The target is a YolD-like family protein from Paenibacillus. Its binding site is a largely helical surface, with contributions from nearby strands and loops, and the binder is a 121-residue nanobody.

Target sequence: MLPEHKALLKQWAVSQYDISMPTLDEDQLQDINLIITRCLEEKCIVEVIYYESKRFKSVWGRILRCDLHAGNLMLENSDSDRISIPLQFIKDIHLQ

Starting nanobody: QVQLQESGGGLVQPGGSLRLSCAASGFTSDYYISSWVRQAPGEGREWVSSILEPIGYIYYADSVKGRFTIARDNVKNTLYLLMDSLKSDDTAVYYCARGLILYVPDGYAYWGQGTQVTVSS

Structure prediction before any mutation:
Amino acid sequence: MLPEHKALLKQWAVSQYDISMPTLDEDQLQDINLIITRCLEEKCIVEVIYYESKRFKSVWGRILRCDLHAGNLMLENSDSDRISIPLQFIKDIHLQ
Amino acid sequence: QVQLQESGGGLVQPGGSLRLSCAASGFTSDYYISSWVRQAPGEGREWVSSILEPIGYIYYADSVKGRFTIARDNVKNTLYLLMDSLKSDDTAVYYCARGLILYVPDGYAYWGQGTQVTVSS
Repeated sequence: MLPEHKALLKQWAVSQYDISMPTLDEDQLQDINLIITRCLEEKCIVEVIYYESKRFKSVWGRILRCDLHAGNLMLENSDSDRISIPLQFIKDIHLQ
Repeated sequence: QVQLQESGGGLVQPGGSLRLSCAASGFTSDYYISSWVRQAPGEGREWVSSILEPIGYIYYADSVKGRFTIARDNVKNTLYLLMDSLKSDDTAVYYCARGLILYVPDGYAYWGQGTQVTVSS
């Protein structure tokens, strides 16, 4: 078994325990707000870490738009697929 | 100290116009969602309009599209709501609020005191 597969399988098995959405502090919220706002204009490539199905997942792409009314962030990955992430489930965003 | 202070409310007839102002002071970041939220007597709070600062993306509730205009004066650090074609349904206390993008599910972090708008025939 490849080491990276074994590590991923163990991570998967452990992560099947329920994980609640974490509370973000003010500094984290400010940093995410700044990144989203700037990248809406500059179309930066970001990694978005978000809560889904009791686990954290990540996706990579350019920020295309933010729909405050519907509460979604829309990304476009390198294959031009559009990915919609609920704002309330975002844990972190990293500039690339 | 951060502060938001609304002004410009009043009594108007249906079809009339008003301009609300919200002066902001003491904030250390330029990156906020700046919003107008209203509350009619006996009702919950209703989101009206937002501007994503500083890039200027603007959002409106369906109930006010085409009648209300949100605008910002960066020199005066003041948010405006230009209200045209006012209806009796627009009668409410109008609040200026600021928040962050991820706060939206939980509400706004900073609120003004509100200004009363009354539309009556």

Residues are numbered sequentially along each chain, not by an antibody scheme. Each variant is made from, and compared with, the best design so far, called the parent. All structures, and all gains, losses and ties, are computed rather than measured.

The binder's P54, in CDR2, only grazes target T37. Is P54→R an improvement on the parent?

Prediction: No, a step backward. The variant cannot be placed reliably on the target, so its contacts offer no explanation.

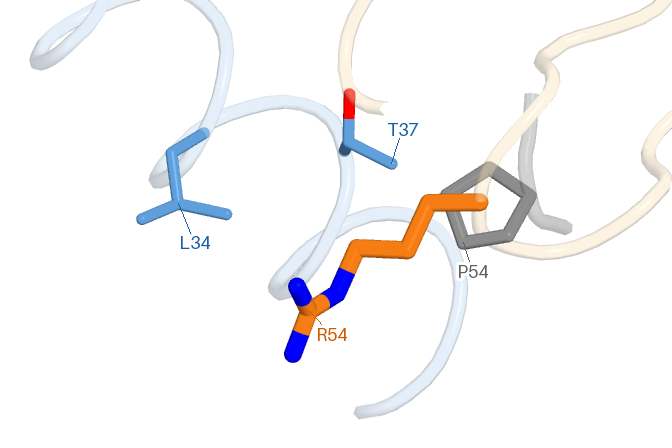
P54→R near target L34 and T37, with the old side chain gray, the new one orange and target residues blue. The close-ups each come from a single predicted structure, whose polar contacts are dashed; the discussion ignores those that don't recur across predictions.

In CDR1, I33 rests against target L68. Could I33→V boost binding?

Prediction: Yes, it likely does, and this variant becomes the parent. Valine still meets L68, so the smaller branched side chain may supply the same hydrophobic contact with less crowding.

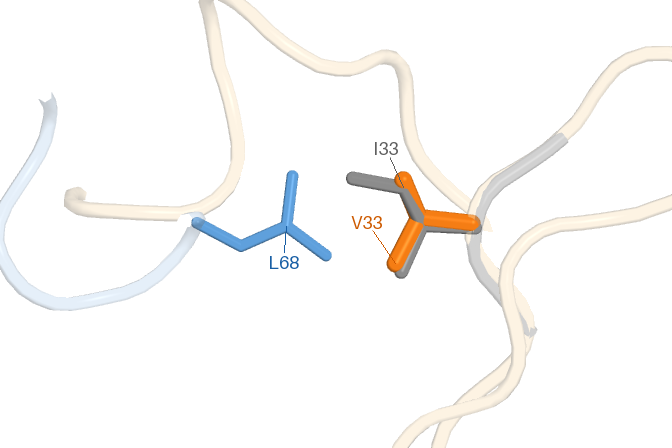
I33→V beside target L68, with the old binder laid onto the new pose.

With V33 in place, the binder's P54 still skims target T37. Is P54→R worse than this parent?

Prediction: Yes, worse. Arginine hardly engages T37 either. Elsewhere, binder V104 picks up target L68 while binder L100 leaves target Q30, an exchange that does not clearly explain the decline.

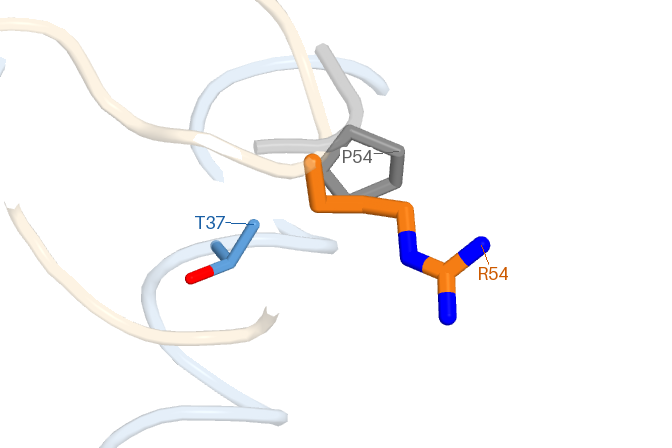
P54→R beside target T37.

Binder Y31 lies against target L34 and T37, and I101 in CDR3 against target N33, I36, L68 and L87. Both hydrogen-bond to N33 through their backbones. What happens with Y31→N and I101→P together?

Prediction: Computed binding falls sharply, and no dependable pose emerges. Proline lacks a backbone NH and restricts loop shape, which could disrupt the bond to N33, but this pair alone cannot assign blame.

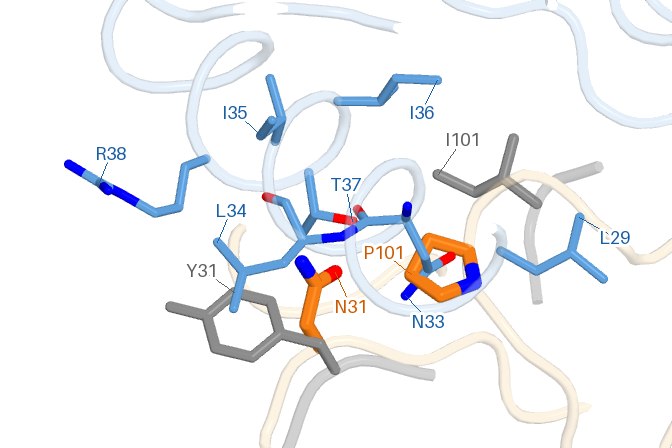
Y31→N and I101→P laid onto the parent's pose, near target N33, L34, I36 and T37.

Y103 in CDR3 leans on target L29. After Y103→R, does the nanobody bind more or less tightly?

Prediction: More tightly in the model, and R103 is carried forward. Arginine keeps the L29 contact. Its positive charge may suit the nearby target E26, although no salt bridge appears.

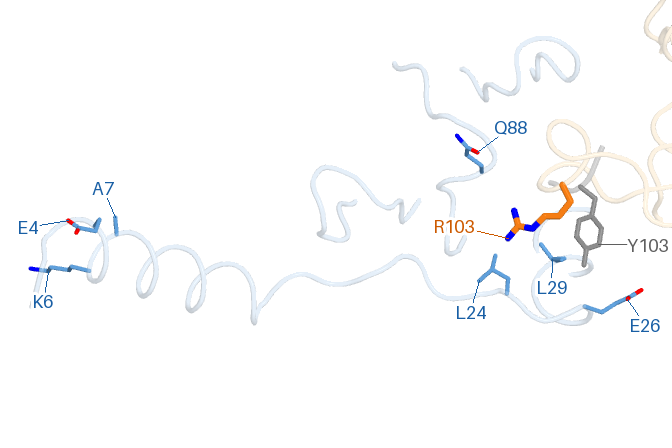
Y103→R among target residues including L24, E26, L29 and Q88.

Binder Y31 now sits against target L34 and T37. Is the interaction reinforced by Y31→N alone?

Prediction: Yes, likely reinforced, giving a new parent. Asparagine hydrogen-bonds to target Q30, its backbone and N33, while touching N33 and L34. A compact amide seems to suit this polar stretch of helix, which points to proline as the trouble in the earlier pair.

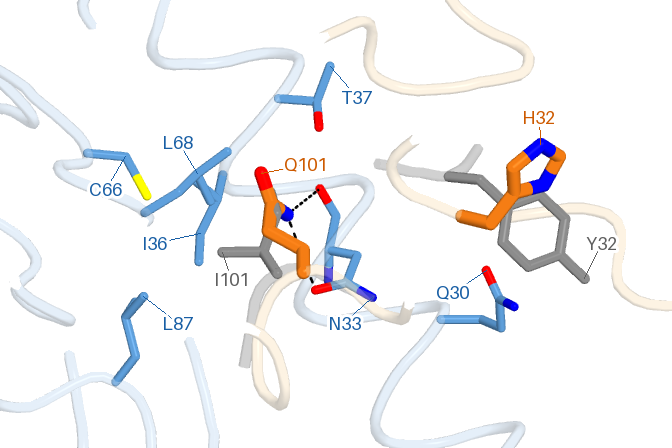
I101→Q and Y32→H near target Q30, N33, I36, L68 and L87.



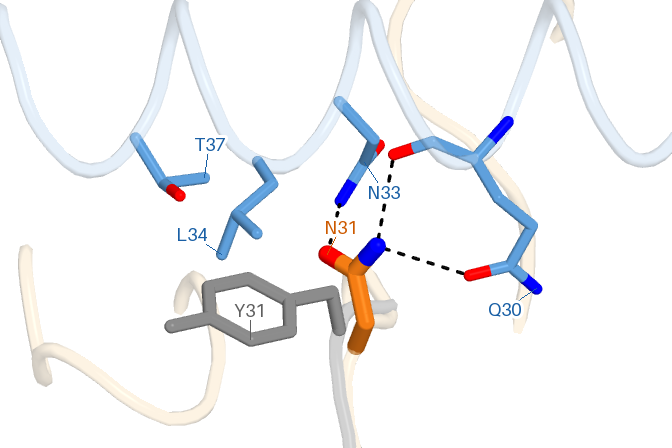
Y31→N near target Q30, N33, L34 and T37.

Just before that substitution, the parent carrying V33 and R103 gives rise to another variant. Its Y32 hydrogen-bonds to target Q30, and its I101 nestles among target N33, I36, L68 and L87. Is Y32→H with I101→Q an improvement on that parent?

Prediction: No, a large step backward, with no trustworthy pose. Polar glutamine is probably ill suited to such hydrophobic surroundings, though histidine may contribute. The series continues from the N31 parent.

Binder V33 lightly brushes target N33 and L68, while Y57 in CDR2 lies on target L40 and E41. Could V33→N with Y57→M boost binding?

Prediction: No, expected binding drops steeply, and the pose is uncertain. A polar group beside L68, the loss of the aromatic ring, or both could be responsible.

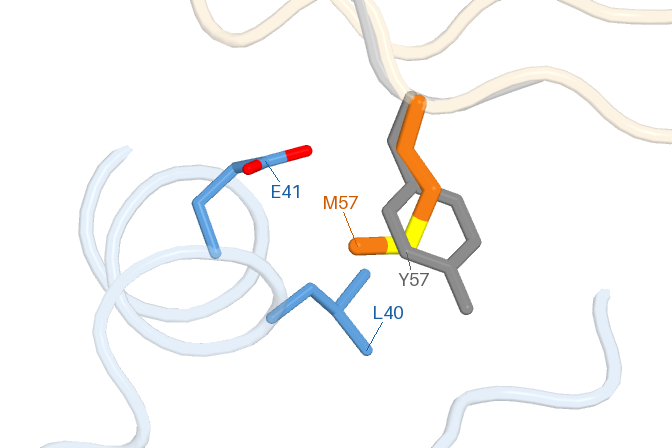
Y57→M laid onto the parent's pose, beside target L40 and E41.

In this parent, Y32 makes only glancing contact with target E26, Q30 and N33. Is the Y32→V variant worse?

Prediction: Yes, worse. Valine just reaches N33, and binder V104 and P105 lose target L68 and G71, respectively. The ring may help position CDR3.

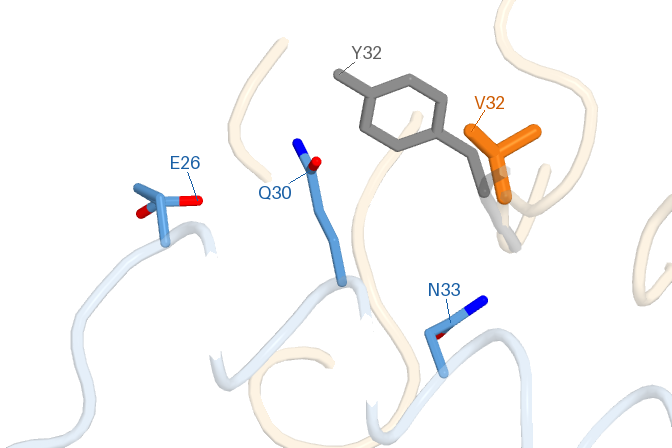
Y32→V near target E26, Q30 and N33.

L102 in CDR3 fits among target L29, I32, L87 and I90. What happens to binding with L102→T?

Prediction: Modelled binding decreases greatly. Threonine retains only I32, and binder P105 loses target G71 and L87, although binder I101 gains target C66. Threonine is probably too short and polar for this hydrophobic pocket.

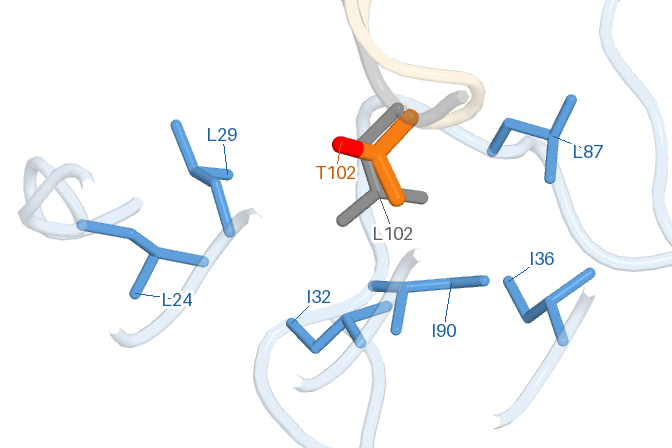
L102→T among target residues including L29, I32, L87 and I90.

Binder R103 rests on target L29. After R103→Q, is the hold tighter or looser?

Prediction: Looser, by the computed estimate. Glutamine also touches L29, so that contact does not explain it. Arginine's lead over both neutral residues, tyrosine and glutamine, suggests a role for charge.

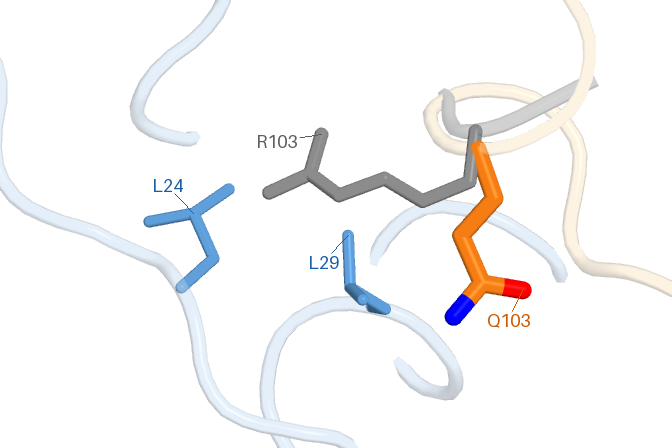
R103→Q beside target L24 and L29.

Binder I101 contacts target N33, I36, L68 and L87, with a backbone hydrogen bond to N33. Is the interaction reinforced by I101→L?

Prediction: No, likely undermined. Leucine keeps the hydrogen bond and the hydrophobic partners but trades packing against N33 for target C66. Since the two residues are isomers, shape appears to matter here.

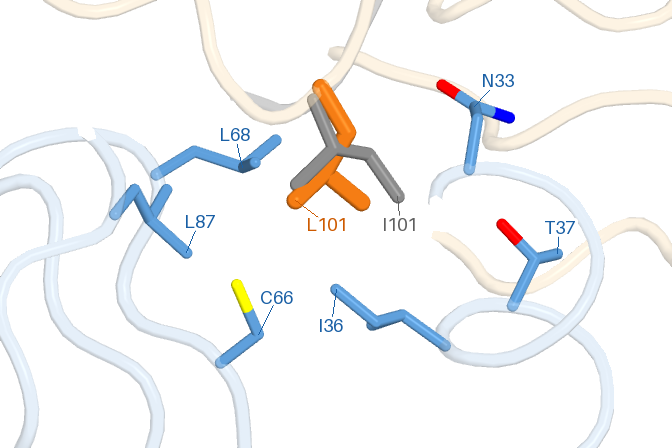
I101→L near target N33, I36, C66, L68 and L87.

Neither D30 in CDR1 nor P54 in CDR2 has a lasting target contact in this parent. Is D30→N with P54→R an improvement?

Prediction: Yes, and both substitutions are kept. N30 still has no steady contact, while R54 reaches target L34. Binder N31 gains a backbone hydrogen bond to target N33, binder Y32 bonds to target Q30, and binder V33 meets target L68, though binder L52 leaves target T37. CDR1 may be better seated. P54→R alone hurts earlier parents, so context seems important, and neither substitution can claim the credit.

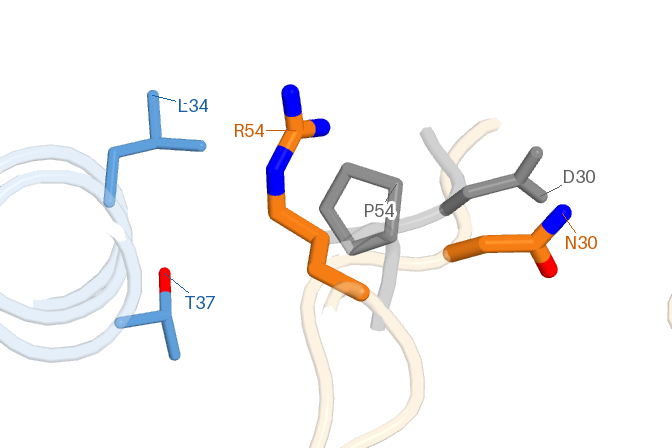
P54→R and D30→N, with target L34 and T37.

Binder Y57 lies against target L40 and hydrogen-bonds to its backbone. Could Y57→L boost binding?

Prediction: No, binding is expected to stay level, and the parent keeps Y57. Leucine loses the bond and scarcely reaches L40, suggesting that these contacts contribute little overall.

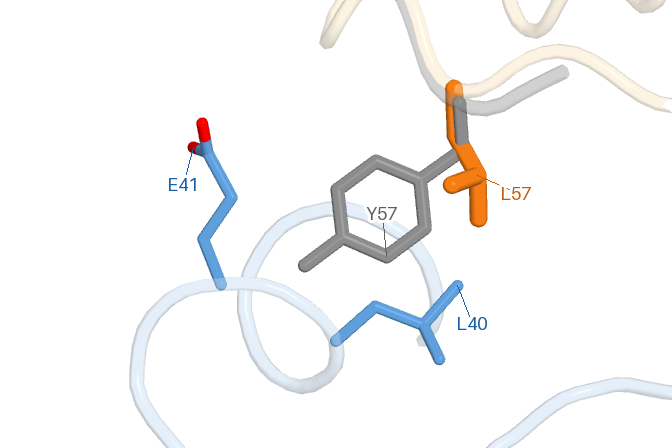
Y57→L beside target L40 and E41.

L100 in CDR3 covers target L29, Q30 and N33. Is the L100→T variant worse than the parent?

Prediction: No, they are comparable, and the parent stands. Threonine keeps L29 and N33. Binder N31 now presses against target Q30 and binder R54 hydrogen-bonds to target T37, perhaps compensating.

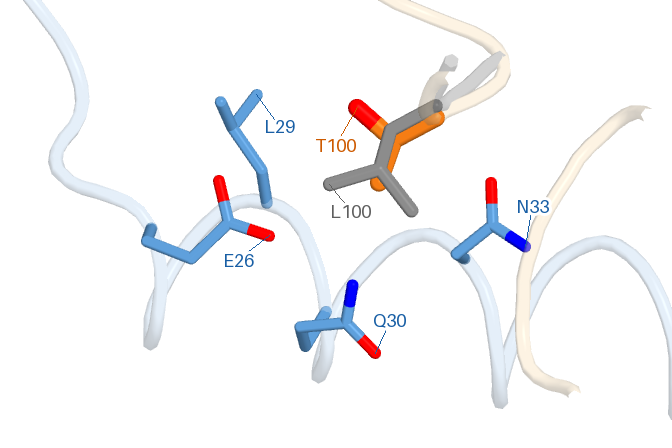
L100→T near target E26, L29, Q30 and N33.

Take the same leucine, against target L29, Q30 and N33. What happens with L100→S?

Prediction: Computed binding stays put, and L100 remains. Serine touches only L29. In CDR1, S29 and N31 gain hydrogen bonds to target Q30 as Y32 loses its own, and N31 gives up some contact with target N33. These shifts may cancel out.

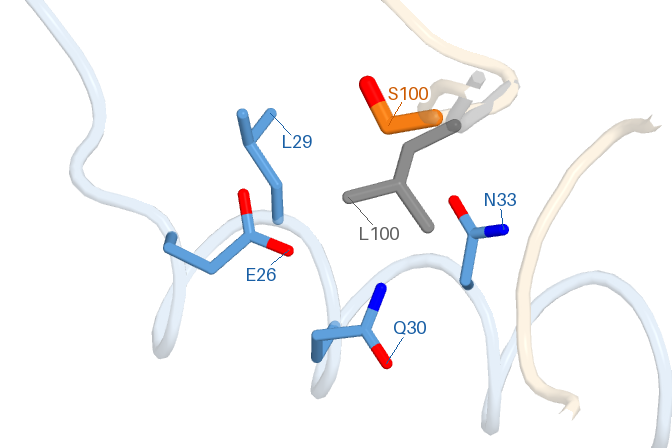
L100→S near target E26, L29, Q30 and N33.

Binder R54 lies along target L34. After R54→N, is binding stronger or weaker?

Prediction: Apparently neither in the model, so R54 stays. Asparagine instead touches and hydrogen-bonds to target T37, which suggests that a positive charge is not essential here.

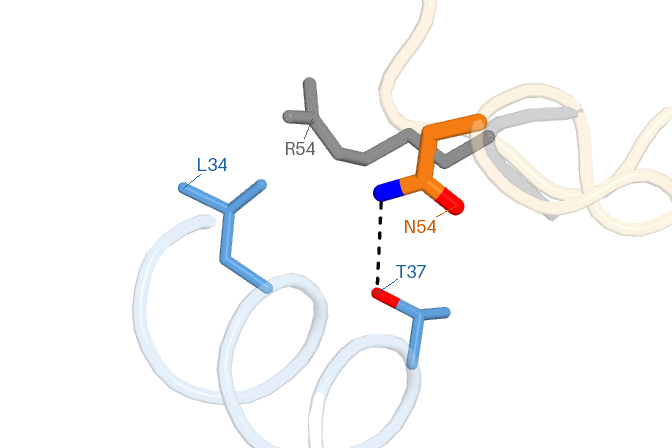
R54→N beside target L34 and T37.

Binder Y57 touches target L40 and bonds to its backbone, while binder I101 sits among target N33, I36, L68 and L87. Is the interaction reinforced by Y57→W with I101→V?

Prediction: No, likely much undermined. Tryptophan touches L40 without the hydrogen bond, and valine keeps isoleucine's partners. Binder N31 loses its bonds to target Q30 and its packing against N33, gaining a bond to target T37. Looser filling by valine or the bulk of tryptophan could shift the binder, but their effects cannot be separated.

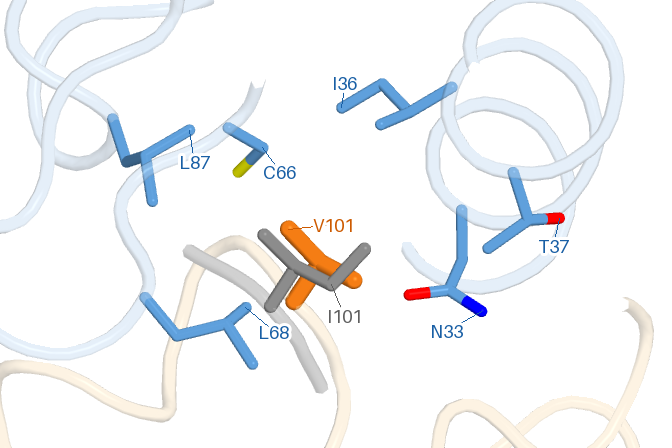
I101→V near target N33, I36, L68 and L87, with the old binder laid onto the new pose.

Binder Y32 hydrogen-bonds to target Q30. Is Y32→Q an improvement on the parent?

Prediction: No, a step backward. Glutamine loses that bond and only grazes target N33. Binder N31 again trades its bonds to target Q30 for one to T37 and stops packing against N33. As with valine here, removing the ring seems to unsettle other contacts.

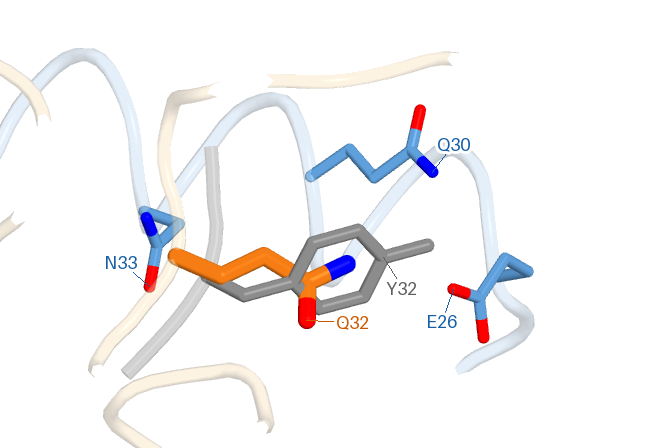
Y32→Q near target E26, Q30 and N33.

The best design carries D30→N, Y31→N, I33→V, P54→R and Y103→R. It is predicted to bind far better than the starting nanobody, with a confidently modelled interface.

Final sequence: QVQLQESGGGLVQPGGSLRLSCAASGFTSNNYVSSWVRQAPGEGREWVSSILERIGYIYYADSVKGRFTIARDNVKNTLYLLMDSLKSDDTAVYYCARGLILRVPDGYAYWGQGTQVTVSS

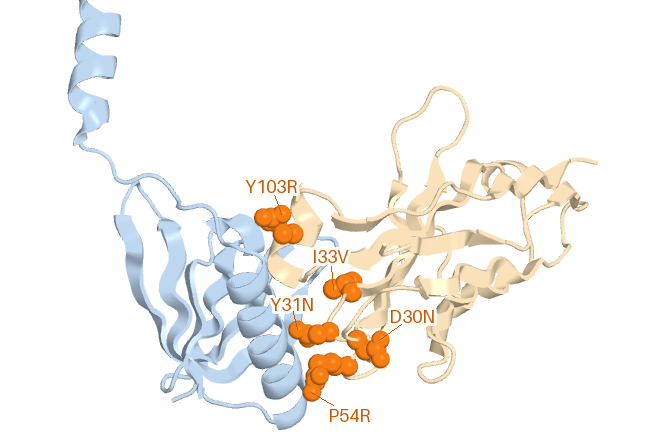
The final complex, with the target pale blue, the binder pale orange and side chains that differ from the start as orange spheres.

The predictions favor a hydrophobic CDR3 anchor: isoleucine at 101 against target I36, L68 and L87, with its backbone bonded to target N33, and leucine at 102 among target L29, I32, L87 and I90. In CDR1 they favor asparagine at 31 to hydrogen-bond with target Q30 and N33, tyrosine at 32, and a small valine at 33 beside target L68. Arginine is preferred at binder position 103, and N30 with R54 helps as a pair.

Binder positions 54, 57 and 100 are more forgiving, accepting asparagine, leucine, and threonine or serine, respectively. Binder W47, I55, Y59, V104 and P105 also touch the target but remain untested. The predictions weigh against removing the ring at 32, putting a short polar residue at 102, or replacing I101, even with leucine.